# Side-chain changes in a minibinder against lactoylglutathione lyase

The target is lactoylglutathione lyase, also called glyoxalase I, an enzyme that helps detoxify methylglyoxal.

Target sequence: MTRMIFVNLPVANLPASMAFYEALGFTNNAQFTDDTAACMVWSEAIYVMLLTHGKWRTFTDRPICPATSSEVSLALALDSREAVDAMNATAAVHGGAADINPVQDLGFMYGRDLTDPDGHVWGPFWMDPAAIPAQ

Starting binder, 74 residues: DSLYKYRIPVTMKSKDINRFLKMLEEDEKAKELIKKVEVSPNKDGKYDVVLYMDDEEAYDFAVAFVYLFLTLTR

Structure prediction before any mutation:
């Protein structure tokens, strides 16, 4: 069995969040989308399900995390430095926030952290395949 | 001893069963990958559904389909 992950995220404005994730490069699966939930696909094994607050509360009574707090950071491995920069800039234009932490540039790894419109943290990064660790 | 190598059993609420079956019929990939669907009513006023498929790729697709459906209709 292919190992799969389904990340459920509570969102305040479903259409705005759908537009945000499409701009980042996710694909909406319209068949599994309605006015309460949207299926956003990164790959055949990686899914984000955007849930209205009403839908989210059918799963749990735990409070929704405030946008100013983070319990998780979700990392995406991208194909280049330029892809990391593009995703970071896209977040700022589509209702999220760019560069919420200092840029991480280690030579062998390059990352820039962003948030979606609800404050969910994503950490796109690139790992240089030609880099050989010093030691 | 099943004719099919993989299966997924799921209990479906009465109000959701028609939508579930319609979505399966309308999904071109589901029609290709899910080889058989068995549906029977159970004692709780719900439906027992079993999906059958031939390989691991089809199984992974069906797992995602069911999970996404149950999330959407929860």
């Amino acid at each position: 069995m292919t190992r799969m992950i389904f990340v459920n995220l509570p969102v305040a404005n479903l259409p705005a969040s759908m537009a945000f994730y499409e701009a980042l490069g996710f694909t909406n699966n319209a068949q599994f989308t309605d006015d309460t939930a949207a299926c956003m696909v990164w790959s055949e094994a990686i899914y984000v399900m955007l849930l209205t607050h009403g839908k989210w509360r059918t799963f749990t009574d735990r409070p929704i995390c405030p946008a100013t707090s983070s319990e998780v950071s979700l990392a995406l491995a991208l194909d280049s430095r330029e892809a990391v920069d593009a995703m970071n800039a896209t977040a700022a234009v589509h209702g999220g926030a760019a560069d919420i932490n200092p840029v991480q540039d280690l030579g062998f790894m390059y990352g820039r952290d962003l948030t979606d419109p609800d404050g969910h943290v994503w950490g796109p990064f690139w790992m240089d395949p030609a880099a050989i660790p010093a030691q | 001893d099943s004719l099919y190598k993989y299966r997924i059993p799921v209990t479906m609420k009465s109000k959701d069963i028609n939508r579930f079956l319609k979505m399966l019929e309308e999904d071109e990939k589901a029609k290709e990958l899910i080889k058989k669907v068995e549906v029977s009513p159970n004692k709780d006023g719900k439906y027992d559904v079993v999906l059958y498929m031939d390989d691991e790729e089809a199984y992974d697709f069906a797992v995602a389909f069911v999970y996404l459906f149950l999330t959407l209709t929860r």

The site on the target includes the strand residues F6, N8, C39, Y47 and M49. Loops contribute M1, T2, M4, the stretch from Q31 to D34, and E44, while a helix supplies K55, T58 and F59. The binder meets this surface mainly with its third helix.

No binding measurements were made, so every structure and outcome here is a computational prediction. Each round changes the baseline, the best design so far, and is judged against it.

## Round 1: D60T

The binder's D60, in the third helix, rests against the target's M1 and hydrogen bonds to both the backbone and side chain of T2. In terms of predicted binding, D60T leaves the binder on par with the baseline. The threonine gives up those contacts and lies against the target's M4 instead, so new packing may offset the lost hydrogen bonds. D60 stays.

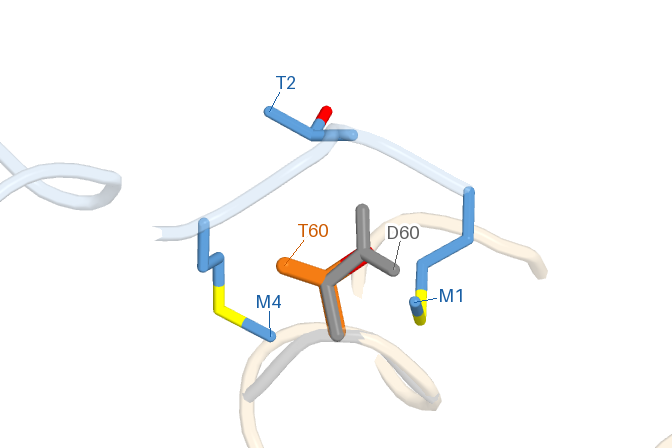
D60T beside target M1, T2 and M4, with the old side chain in gray, the new one in orange and target residues in blue. The close-ups each come from a single predicted structure, whose polar contacts are dashed; a bond that most other predictions lack is treated as absent in the text.

## Round 2: L68V

L68, on the binder's third helix, sits among the target's F6, F32, C39, Y47 and M49. The L68V variant is expected to bind less tightly than the baseline. Valine keeps most of these neighbors but no longer reaches Y47. Being shorter, it probably fills this hydrophobic pocket less well, and leucine is kept.

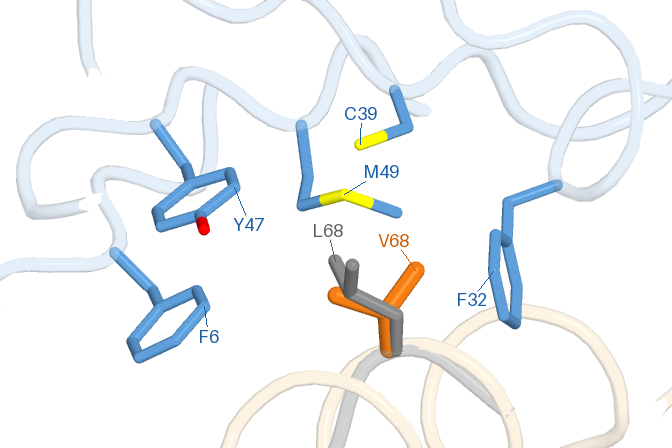
L68V with target F6, F32, C39, Y47 and M49.

## Round 3: L68A

The same pocket leucine now becomes alanine. The model predicts impaired binding for L68A. Alanine retains only the target's F32, and although the binder's A64 picks up a contact with the target's Y47, this apparently cannot replace the lost nonpolar bulk. The change is dropped.

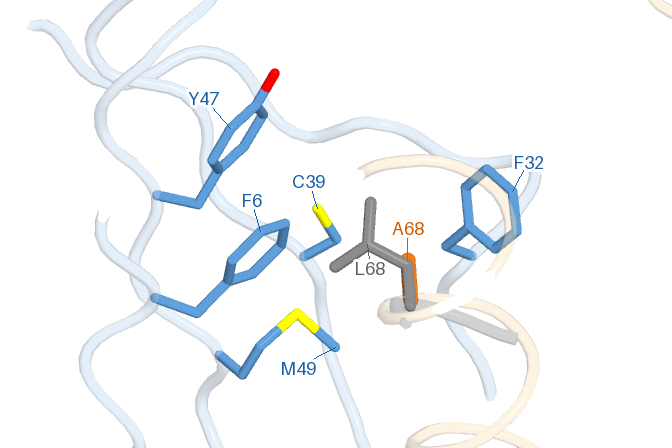
L68A with target F6, F32, C39, Y47 and M49.

## Round 4: T73D

T73, at the end of the binder's third helix, only grazes the target's K55. For binding the target, T73D is predicted to make the design inferior to the baseline. Aspartate also just grazes K55, so the contacts do not explain the result. One possibility is that a negative charge sits poorly at the helix's C-terminal end, where the helix dipole opposes it. T73 remains.

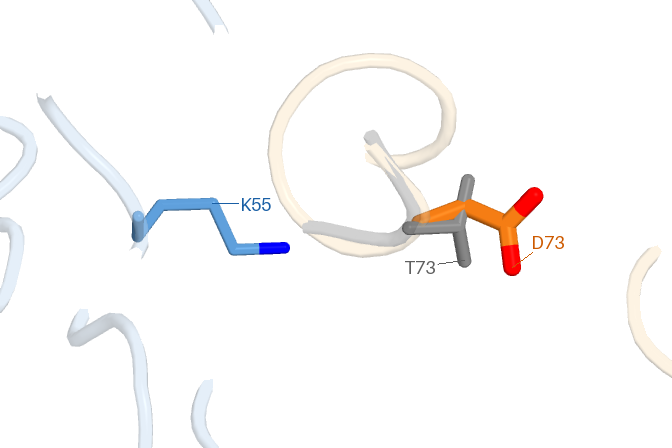
T73D with target K55.

## Round 5: R74M

The binder's terminal R74 makes a backbone hydrogen bond to the target's K55, bonds to the backbone of T58, and lies against T58 and F59. By prediction, the R74M variant should bind about as well as the baseline. Methionine loses T58 but preserves the K55 bond and the F59 packing, which suggests that arginine's charge is dispensable here. The baseline is unchanged.

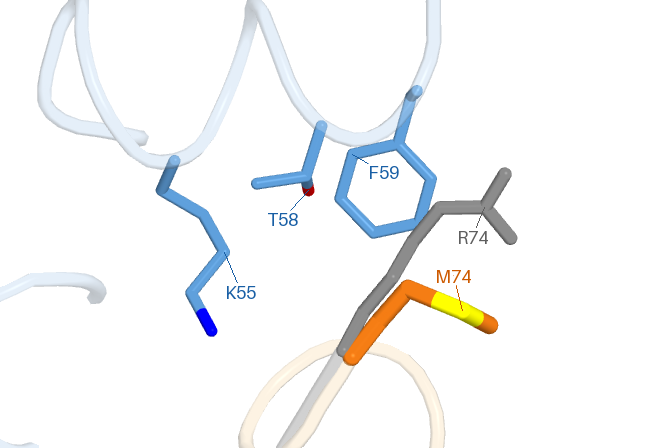
R74M with target K55, T58 and F59.

## Round 6: I17L and L68N

I17, in the binder's first helix, has no consistent contact with the target, while L68 occupies the pocket around the target's F6 and F32. Modelling I17L and L68N together gives impaired binding. The variant cannot be placed reliably on the target, so there are no new contacts to read. A polar amide in a hydrophobic pocket is a plausible cause, but the effect of I17L cannot be separated out. Neither change is kept.

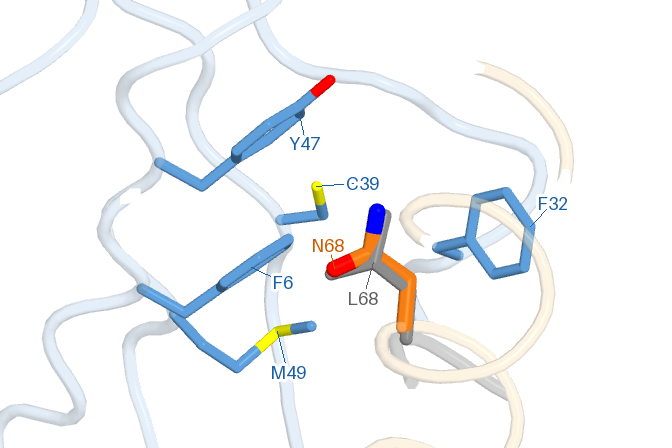
L68N with target F6, F32, C39, Y47 and M49.

## Round 7: F65S

F65, on the binder's third helix, leans on the target's F32. In computed binding, F65S puts the binder level with the baseline. Serine hardly reaches F32, so this aromatic contact seems to add little, perhaps because the binder's M23, L68 and L72 also cover that ring. The baseline keeps F65.

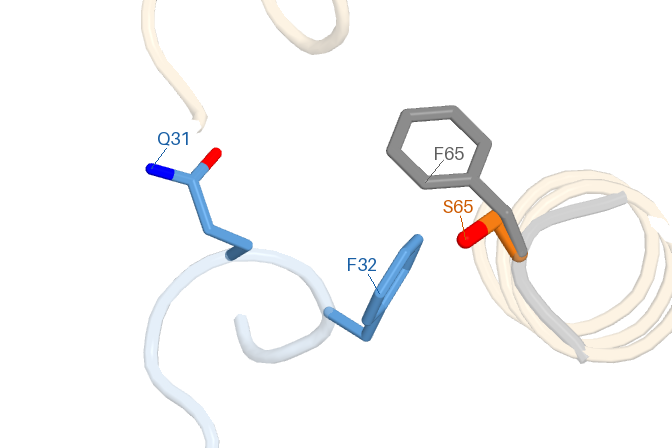
F65S with target Q31 and F32.

## Round 8: D27N

D27, in the loop after the binder's first helix, rests against the target's Q31. The D27N variant is predicted to bind more tightly than the baseline. Asparagine forms a hydrogen bond to Q31. Its amide can donate as well as accept, whereas aspartate's carboxylate only accepts, which probably makes it a better partner for glutamine. D27N enters the baseline.

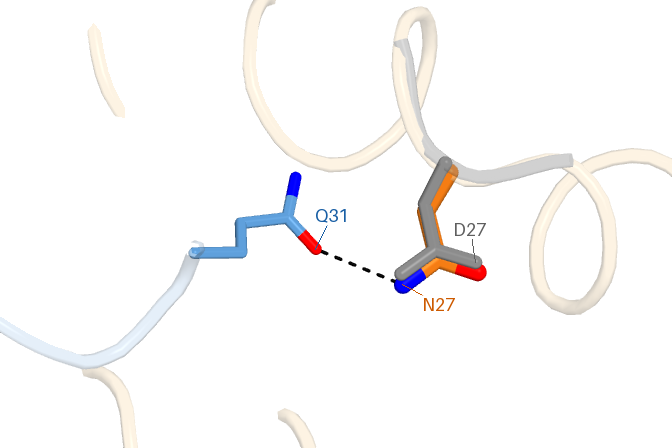
D27N with target Q31.

## Round 9: N42S and R74H

N42, on the binder's second strand, makes no lasting target contact, while R74 engages the target's K55, T58 and F59. The model reports improved binding for N42S with R74H. S42 remains out of contact. H74 keeps the backbone bond to K55 and the packing against T58 and F59, and it now hydrogen bonds to the side chain of T58 in place of its backbone. A compact polar ring may suit this spot, though neither change is tested alone and the gain belongs to the pair. Both are carried forward.

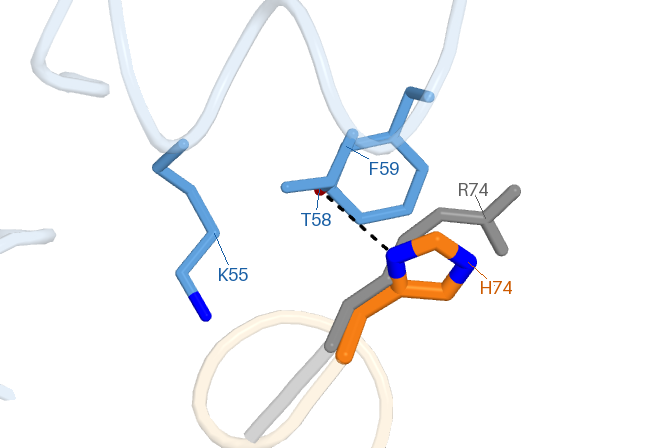
R74H with target K55, T58 and F59.

## Round 10: L68G

The binder's L68, in contact with the target's F6, F32, C39, Y47 and M49, becomes glycine. In terms of predicted binding, L68G makes the binder far inferior to the baseline. Glycine merely brushes F32 and M49, and the binder's T71 loses the target's F59 while gaining a backbone hydrogen bond to K55. The likely costs are an empty pocket and a helix loosened by glycine's flexibility. L68 stays.

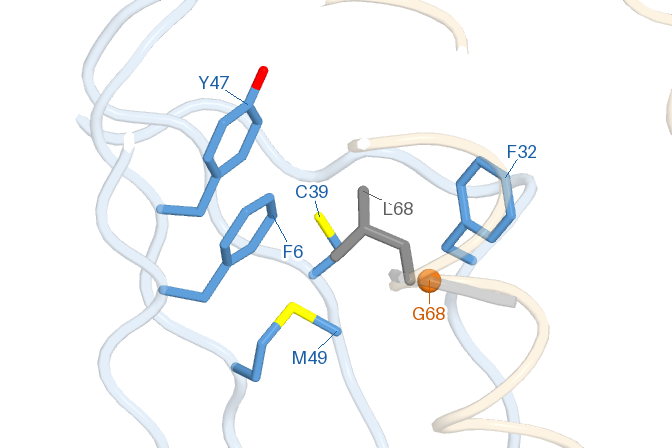
L68G with target F6, F32, C39, Y47 and M49.

## Round 11: Y59W

Y59, early in the binder's third helix, lies against the target's M1. The Y59W variant is expected to bind about as tightly as the baseline. Tryptophan touches the same methionine and finds no further partner, so the larger ring apparently offers nothing extra. Tyrosine is retained.

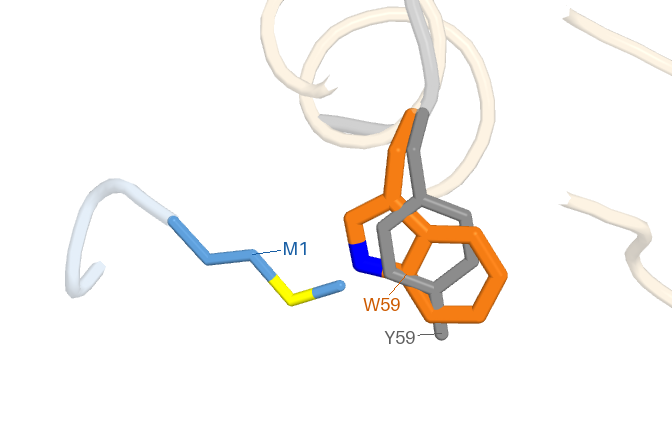
Y59W with target M1.

## Round 12: M23Q and Y67I

M23, in the binder's first helix, touches the target's Q31 and F32 and makes a backbone hydrogen bond to Q31. Y67, in the third helix, meets the target's F6 and hydrogen bonds to N8. Modelled binding is essentially unaltered by M23Q with Y67I.

Q23 keeps its Q31 contacts but loses F32, and I67 keeps F6 but loses N8. The salt bridge from the binder's R19 to the target's D34 also disappears. Either these contacts matter little or the two changes offset each other. Neither is adopted.

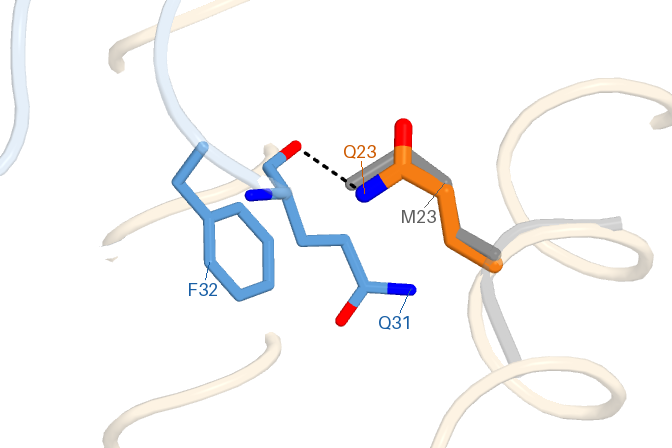
M23Q with target Q31 and F32.

## Round 13: Y67E

The binder's Y67, with its ring against the target's F6 and its hydrogen bond to N8, now changes alone. The Y67E variant should, by prediction, bind more tightly than the baseline. Glutamate still lies against F6, loses the N8 bond and gains no new partner, so the contacts leave the improvement unexplained. Together with the isoleucine variant, it suggests that neither the ring nor the N8 bond is required. Y67E joins the baseline.

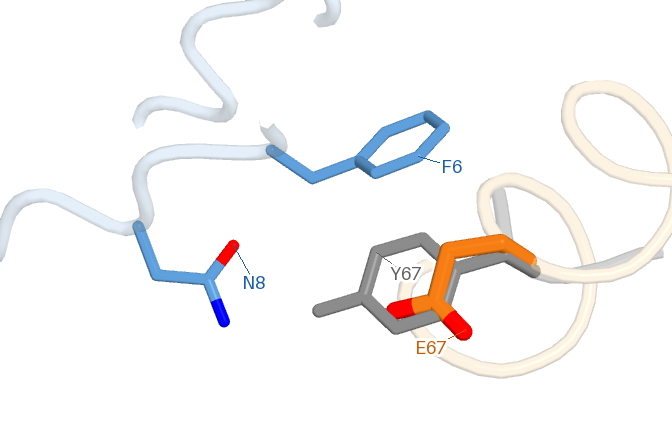
Y67E with target F6 and N8.

## Round 14: F69K

F69, on the binder's third helix, makes only glancing contact with the target's F32. For F69K, the model gives impaired binding. Lysine actually lies more fully against F32, so lost contact is not the explanation. The phenylalanine may support the binder's own fold, or a charge may be unwelcome beside this nonpolar surface. F69 is kept.

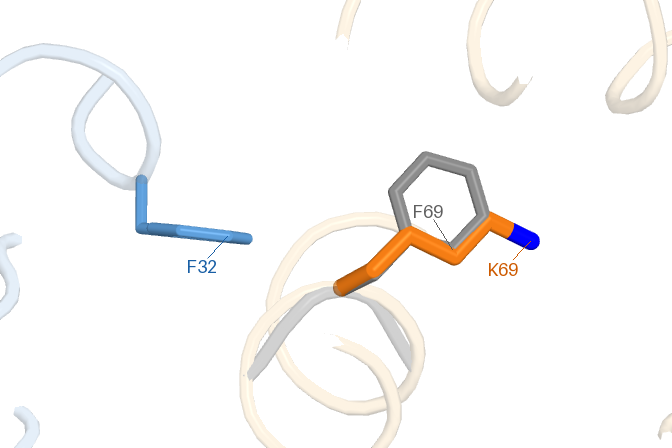
F69K with target F32.

## Round 15: A58G

A58 lies in the binder's third helix without any persistent target contact. As far as predicted binding goes, A58G is on par with the baseline. Glycine makes no contact either, and this part of the helix seems to tolerate the added flexibility. Alanine stays.

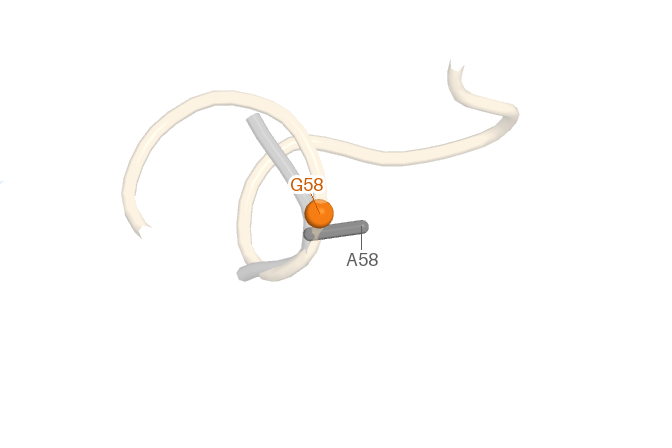
A58G, with no target residue near enough to be drawn.

## Round 16: A64G

In the current baseline, A64 on the binder's third helix nestles against the target's F6 and Y47. The A64G variant is expected to bind less tightly than the baseline. Glycine only skims the target's M4 and F6. Since the same substitution is tolerated at position 58, the cost here probably comes from losing a methyl group that fits against aromatic rings, though mid-helix flexibility may contribute. The change is dropped.

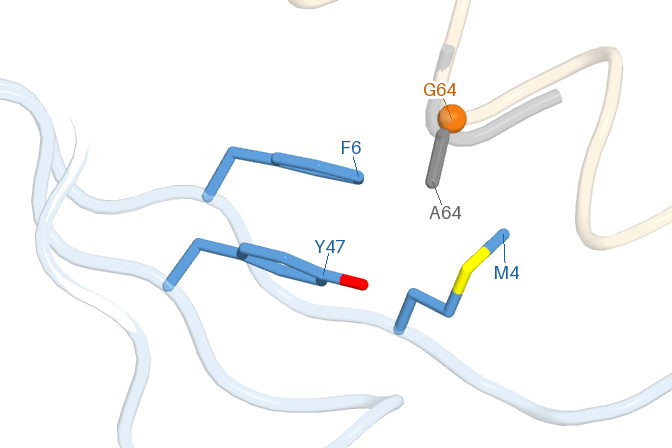
A64G with target M4, F6 and Y47.

## Round 17: E26D

E26, in the binder's first helix, is just within reach of the target's Q31. The model shows essentially unaltered binding for E26D. Aspartate keeps the charge and the same faint contact, so side-chain length seems unimportant here. E26 remains.

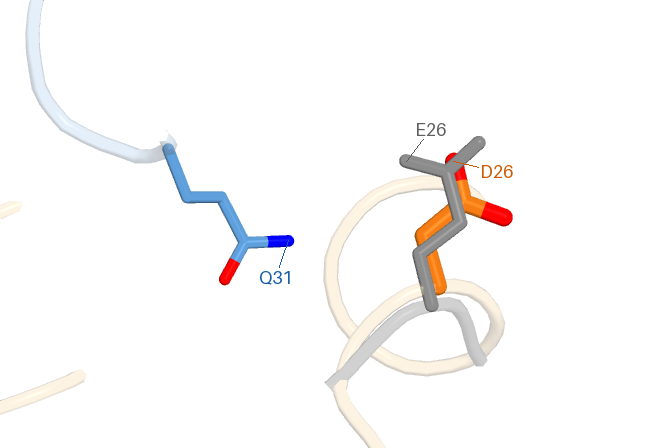
E26D with target Q31.

## The resulting design

The best design overall is the baseline set in round 13, carrying D27N, N42S, Y67E and R74H. Its predicted binding is far better than that of the starting binder, and its interface is modelled with confidence.

Final sequence: DSLYKYRIPVTMKSKDINRFLKMLEENEKAKELIKKVEVSPSKDGKYDVVLYMDDEEAYDFAVAFVELFLTLTH

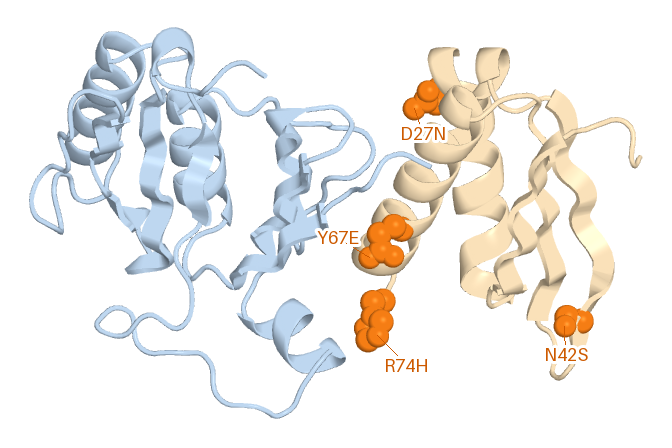
The whole final complex, with the target in pale blue, the binder in pale orange and the side chains that differ from the start as orange spheres.

## What this target wants from a binder

The predictions favor a helix that fills the hydrophobic pocket formed by the target's F6, F32, C39, Y47 and M49. Leucine at binder position 68 does this best among the residues tried, with alanine at 64 fitting against the aromatic rings a turn away. The binder's V63, T71 and L72 extend the contact surface, although they are never varied.

At the edges, the predictions favor neutral hydrogen-bonding partners: asparagine at binder position 27 for the target's Q31, and histidine at 74, tested only alongside N42S, for the target's T58. They also prefer glutamate to tyrosine at binder position 67, for reasons that remain unclear. Binder positions 26, 58, 59, 60 and 65 tolerate the substitutions tried.

The changes to avoid in the binder, according to the predictions, are a smaller or probably a polar residue at 68, glycine at 64, lysine at 69 and aspartate at 73.